# Side-chain replacements in a minibinder against pseudouridylate synthase

The target is a bacterial protein annotated as a pseudouridylate synthase, or possibly one domain of it.

Target sequence: MTIDYLHPQEEFLRTLDIKTLLPQQPPFVMVGKLTFFDARKAITETLVSAENIFTNAGTFSASGLIENIAQTCAVRIGYVNQYVLQRGIQIGFIGAIRNLDIYRLAKVGERITTIVEVMEEVFGMTLAKAQVVCDEEVLVTAEMKIAVKEEERK

Starting minibinder, 63 residues: SITFKELFEDFKKHIKKFWEQEKRENGLDVTFLEFVEYLYENYGKKTASFGLLFIELIKELSQ

Structure prediction before any mutation:
Amino acid sequence: MTIDYLHPQEEFLRTLDIKTLLPQQPPFVMVGKLTFFDARKAITETLVSAENIFTNAGTFSASGLIENIAQTCAVRIGYVNQYVLQRGIQIGFIGAIRNLDIYRLAKVGERITTIVEVMEEVFGMTLAKAQVVCDEEVLVTAEMKIAVKEEERK
Amino acid sequence: SITFKELFEDFKKHIKKFWEQEKRENGLDVTFLEFVEYLYENYGKKTASFGLLFIELIKELSQ
């Protein structure tokens, strides 16, 4: 059985335990499922839970949403490392966030879709655009710079 | 757009709420600084955005 890991089917992606694609552990996992991957893009789908430590009074906070974006970027890197390059997990950092607009916060029970798209890769840094949507409503847009931890690149 | 300070205050608020919940529900008997250090050592070193926020919170609490 041969899977095209460069163009995986959503059905395959949904079988993956997202914790295997990230260095983070509960209760600091802010993403649910990887649902799309290609050379430039990744999409996650996350159910906002009342039990999330960044949920307060039914609302998922700004810092939770920003980490959801960051971890979606990290999931893409993790997928590439494990399934495309067949390496171990690398730890990424967000070096900067720019043009961050929060139009509203997500509420408990909402299923958010987080879309990250790689725009450039320069000198070990990745520039990505991100948005978080719920149904057809855009909740967050941002641009991020992501660096990989050097100790794991050698 | 949200500033780093606004994000830091939001993060701090939620970590403090988590600490208070752990004290109430599980009998945790540590200072807030000790709790934040524990979370950083056990979880936060590996988070993309939270690592820097943990470091900044530890600096603030240690002053």

The target's site combines loops spanning Pro23 to Met30 and Ile53 to Ser61, a helix running from Ala62 to Gln71, and nearby residues between Ile94 and Ile102. All structures and binding effects described here are computed, and none has been measured. Each design is built on and compared with the template, meaning the best design so far.

## His14Asn and Thr47Ser

This variant is predicted to bind more strongly than the starting template. In the binder's first helix, Asn14 keeps histidine's contact with target Phe54 and adds a hydrogen bond to target Ser61. Loop residue 47 trades a contact with target Gln24 for a hydrogen bond to target Glu67. Either bond could contribute, and both replacements enter the template.

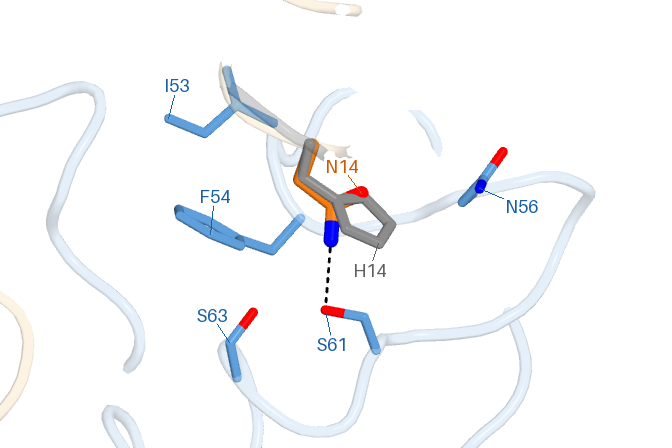
His14Asn near target Phe54, Asn56 and Ser61, with the old side chain gray, the new one orange and target residues blue. Here and below, any dashes link polar atoms that lie close in one sampled model; the text follows the consensus of the predictions, so the two can differ.

## Phe54Met

Under Phe54Met in the binder's third helix, the modelled interface becomes neither stronger nor weaker. Both side chains lie against target Phe28, suggesting that a flexible hydrophobic chain can stand in for the ring. The template keeps phenylalanine.

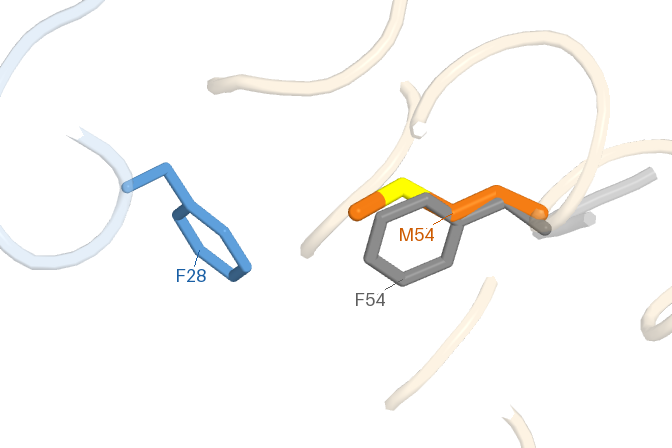
Binder Phe54Met beside target Phe28.

## Ile2Met and Asp10Glu

Swapping in this pair is expected to leave a weaker binder. Near the binder's N-terminus, Ile2 touches target Leu100 and Ile102, whereas methionine meets target Ala62. In the first helix, the longer Glu10 still bonds to target Ser63 but loses aspartate's hydrogen bond to target Ser61. Either shift could be responsible.

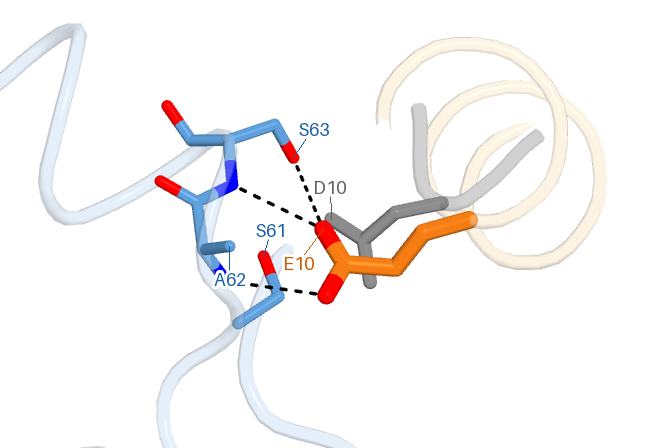
Asp10Glu with target Ser61, Ala62 and Ser63.

## Leu7Trp and Phe54Val

This design is predicted to bind far more weakly than the template, and it yields no reliable bound structure. Binder Leu7, in the first helix, fits against target Ala62, Ser63 and Ile66, where tryptophan may be too bulky. Valine may also be too short to reach target Phe28.

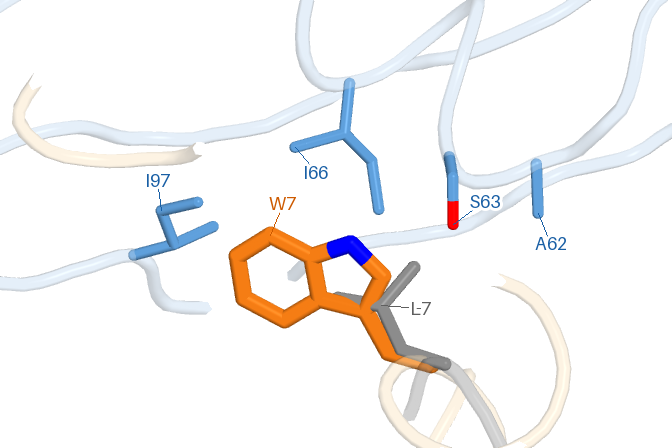
Leu7Trp with target Ala62, Ser63 and Ile66.

## Asp10Thr and Tyr43Ser

With these replacements, the computed interface becomes much weaker, and the binder's placement is uncertain. Threonine removes the carboxylate that bonds to target Ser61 and Ser63. Serine removes a ring in the second helix that covers target Pro27 and Phe28. The two effects cannot be separated here.

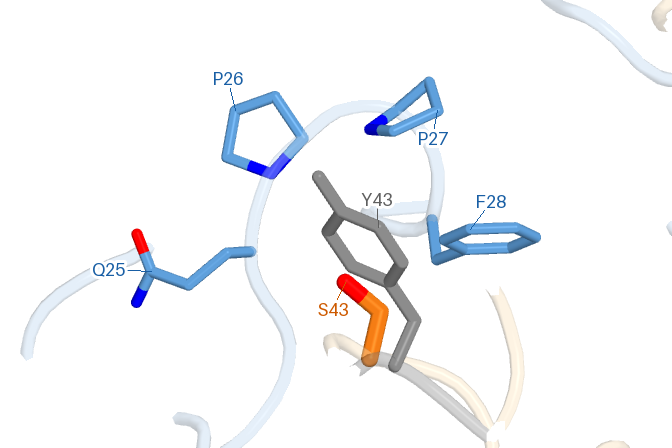
Tyr43Ser near target Gln25, Pro27 and Phe28.

## Ser49Val

Introducing Ser49Val is predicted to make a far stronger binder. Near the start of the third helix, serine forms hydrogen bonds with target Glu67. Valine gives these up and settles against target Ile66 and Ala70, while binder Phe50 gains contact with target Met30 and binder Ser47 with target Gln24.

Covering nonpolar surface probably pays more here than hydrogen bonds that must compete with water. Val49 joins the template.

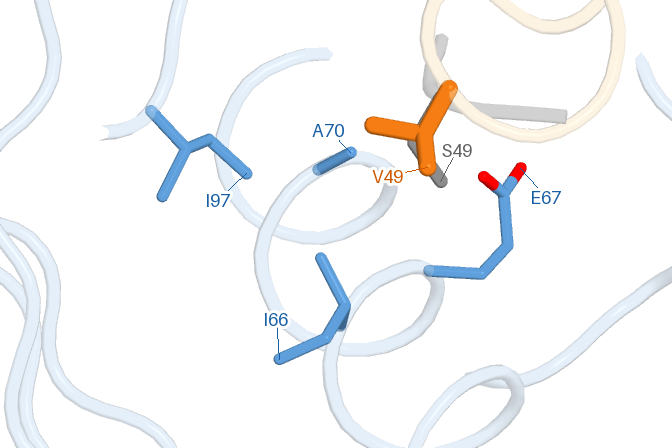
Ser49Val among target Ile66, Glu67 and Ala70.

## Asp10Met and Phe50Trp

The double variant is predicted to show far weaker binding, and no dependable complex emerges. Methionine cannot reproduce aspartate's hydrogen bonds. Binder Phe50, in the third helix, is surrounded by target Phe28, Met30, Phe54, Ser63 and Glu67, which may leave too little room for tryptophan.

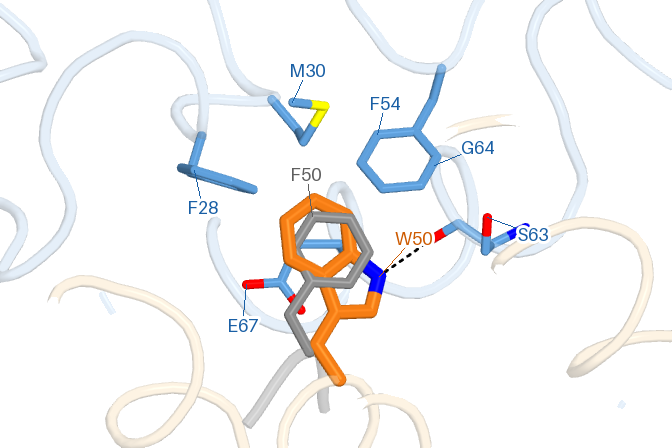
Phe50Trp among target Phe28, Met30, Phe54 and Glu67.

## Lys46Leu and Phe50Met

Under this pair, the interface is expected to weaken greatly. At the end of the second helix, Leu46 touches target Pro23 and Gln24 but lacks the backbone hydrogen bond that Lys46 makes to the latter. Binder Met50 retains target Phe54 and Glu67 as neighbours but loses Phe28, Met30 and Ser63, so it may fill the pocket less completely than a ring.

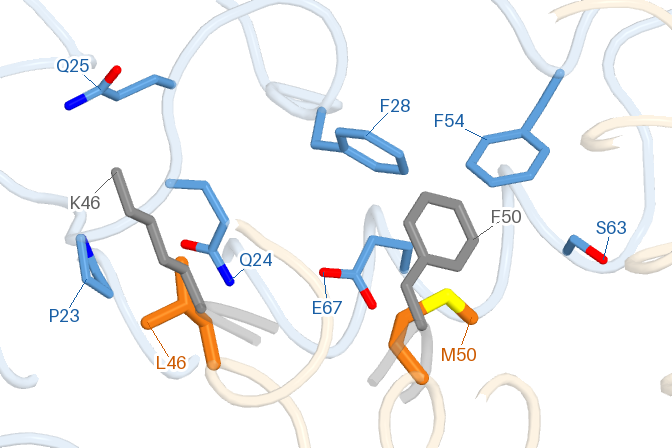
Lys46Leu and Phe50Met with target Pro23, Gln24, Phe28 and Phe54.

## Asn14His

Restoring histidine is predicted to leave a binder about as good as the template. His14 touches target Phe54 and Ser61 without asparagine's hydrogen bonds to target Asn56 and Ser61. Those bonds therefore seem dispensable, which hints that Thr47Ser supplies the earlier gain, although the background now differs. Asn14 stays.

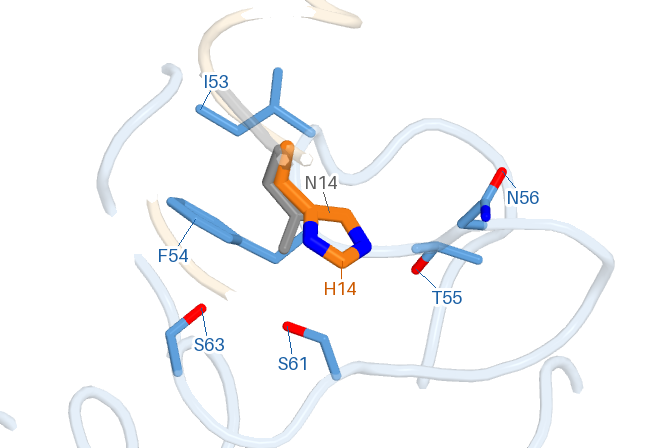
Asn14His near target Phe54, Asn56 and Ser61.

## Asp10Arg

The Asp10Arg variant is expected to bind far more weakly, with no trustworthy bound arrangement. Aspartate accepts hydrogen bonds from target Ser61 and from both the side chain and backbone of target Ser63. Arginine is long, positive and a hydrogen-bond donor, so it probably cannot serve this role.

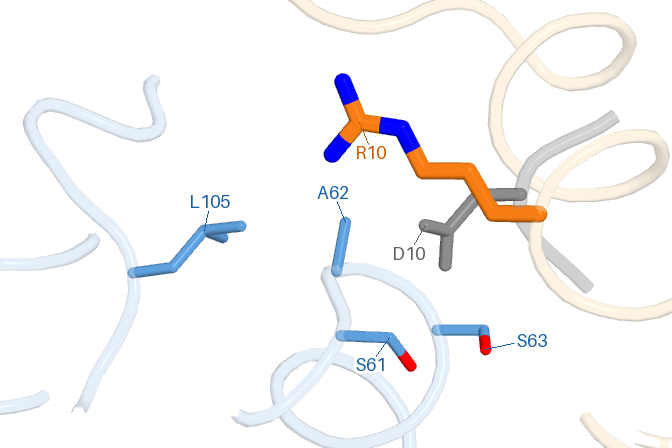
Asp10Arg with target Ser61, Ala62 and Ser63.

## Glu37Lys

Under Glu37Lys, predicted interface strength stays about the same. Neither side chain at this second-helix position makes lasting contact with the target, which likely explains why reversing the charge is tolerated. The template is unchanged.

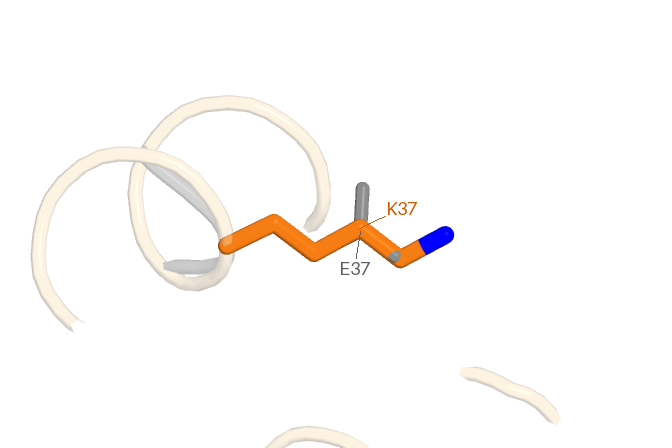
Glu37Lys, with no target residue close enough to be drawn.

## Phe11His and Lys17Asn

Swapping in these first-helix replacements is expected to leave a much weaker binder. His11 still meets target Phe54 but loses phenylalanine's contact with target Ser63. Binder Asn17, like lysine, bonds to target Asn56. A more polar ring beside a hydrophobic partner may be costly, but these modest contact changes do not fully explain the drop.

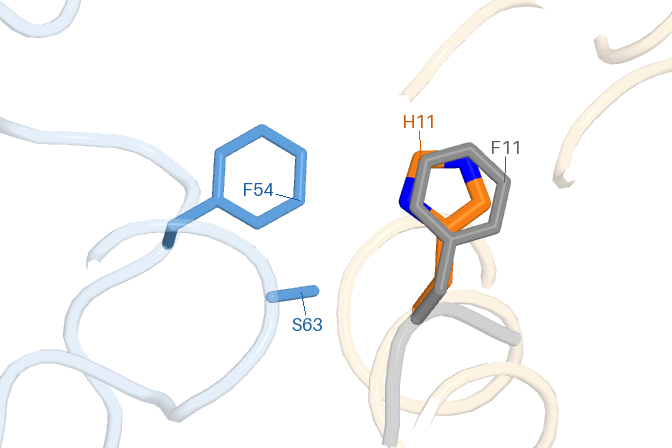
Phe11His beside target Phe54 and Ser63.

## Ile2Lys and Asn14Tyr

Computed binding for this variant falls far below the template's. Lys2 abandons isoleucine's hydrophobic contacts with target Leu100 and Ile102. Binder Tyr14 spreads across target Phe54, Thr55, Asn56 and Ser61 without asparagine's hydrogen bonds, and binder Lys17 loses its bond to target Asn56. The large ring may crowd this loop, though either replacement could be at fault.

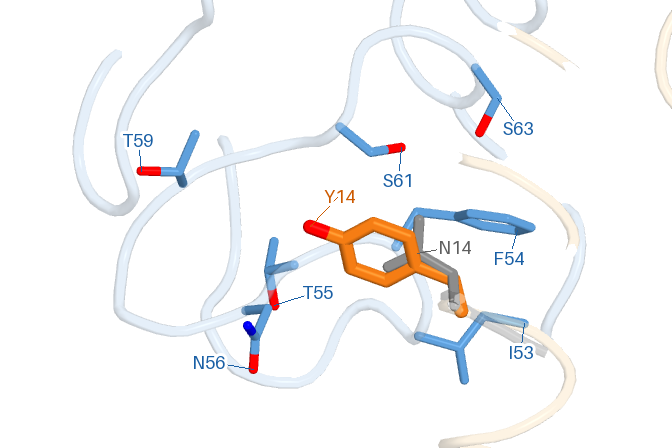
Asn14Tyr with target Phe54, Thr55, Asn56 and Ser61.

## Leu7Phe

With Leu7Phe, the modelled interface becomes far weaker. The ring keeps leucine's contacts with target Ser63 and Ile66 but loses Ala62. Binder Phe50 also loses contact with target Met30 and its backbone bond to target Glu67, suggesting that extra bulk disturbs the neighbouring fit.

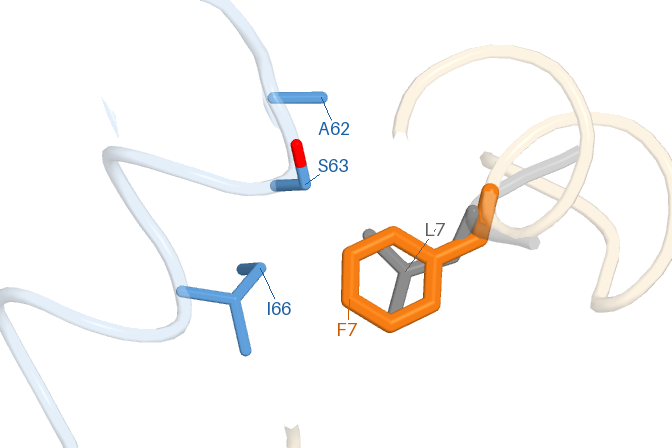
Leu7Phe with target Ala62, Ser63 and Ile66.

## Phe8Val

Introducing Phe8Val is expected to give a stronger binder. Neither residue at this first-helix position steadily touches the target, so the effect is presumably indirect. Binder Val49 gains contact and a backbone hydrogen bond with target Glu67, and binder Phe50 reaches target Gly64. Meanwhile, some contacts with target Ile102, Pro27 and Gln24 disappear.

A smaller side chain may let the helices settle differently, but the contacts do not establish the cause. Val8 enters the template.

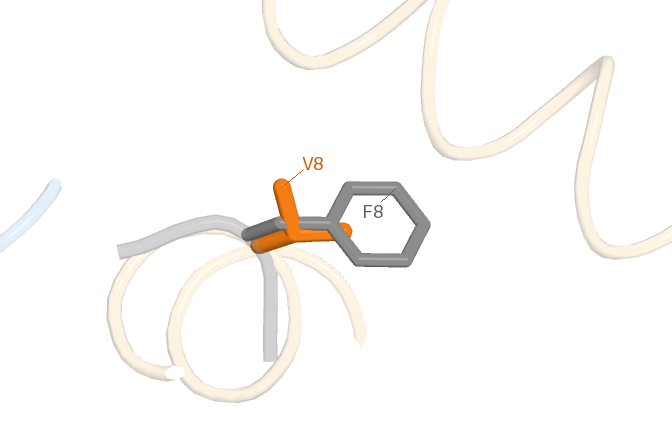
Phe8Val, with no target residue near enough to appear.

## Phe50Arg

The Phe50Arg variant is predicted to bind far more weakly and cannot be placed reliably on the target. Arginine would bring a charge among target Phe28, Met30 and Phe54, where shedding its surrounding water is probably expensive.

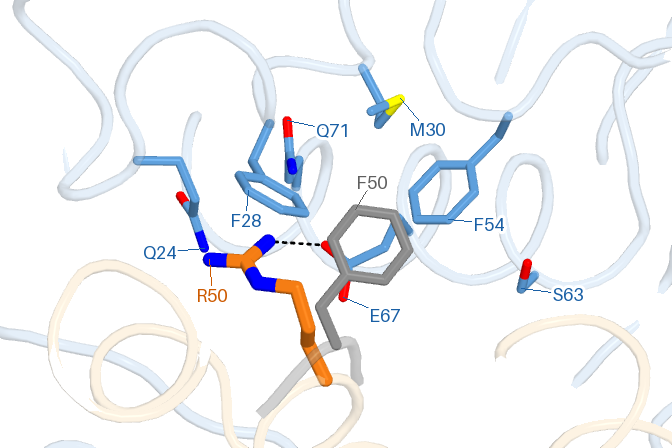
Phe50Arg with target Phe28, Met30, Phe54 and Glu67.

## Ser47Tyr

Under Ser47Tyr, the interface is expected to become much weaker. From the binder's loop, serine bonds to target Gln24 and Glu67, whereas tyrosine merely rests against that glutamine. Binder Asp10, Ile15 and Val49 lose contacts too, as though the larger residue shifts the binder.

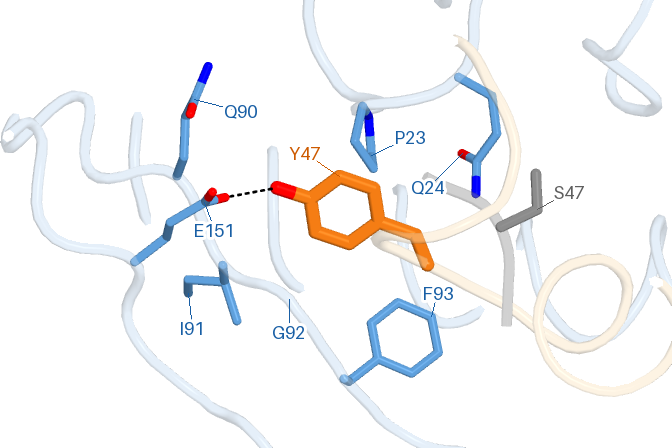
Ser47Tyr near target Pro23, Gln24 and Gln90 to Phe93.

## What the target wants from a binder

The best design carries Phe8Val, His14Asn, Thr47Ser and Ser49Val. Its interface is modelled with confidence, and its predicted binding is far stronger than the starting design's.

Final sequence: SITFKELVEDFKKNIKKFWEQEKRENGLDVTFLEFVEYLYENYGKKSAVFGLLFIELIKELSQ

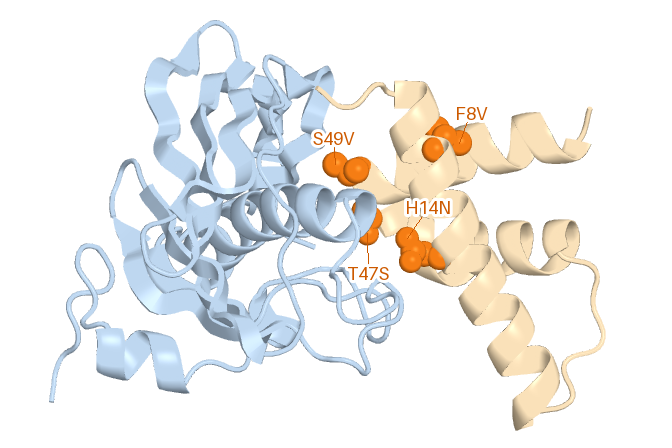
The final complex, with the target pale blue, the binder pale orange and side chains that differ from the start as orange spheres.

The predictions favor a closely fitted hydrophobic centre. On the binder, this means Phe50 in the pocket lined by target Phe28, Met30 and Phe54, with Leu7 and Val49 against the target helix. Binder Phe11 and Tyr43 also seem worth keeping, although they are replaced only in pairs. Around this centre, short polar side chains are favored: binder Asp10 for target Ser61 and Ser63, and binder Ser47 for target Gln24 and Glu67.

Elsewhere on the binder, valine is preferred to phenylalanine at position 8, while position 14 accepts asparagine or histidine, 54 phenylalanine or methionine, and 37 either charge. The predictions argue against aromatic bulk at 7 or 47 and arginine at 10 or 50, and every design that replaces Asp10 or Phe50 fares worse.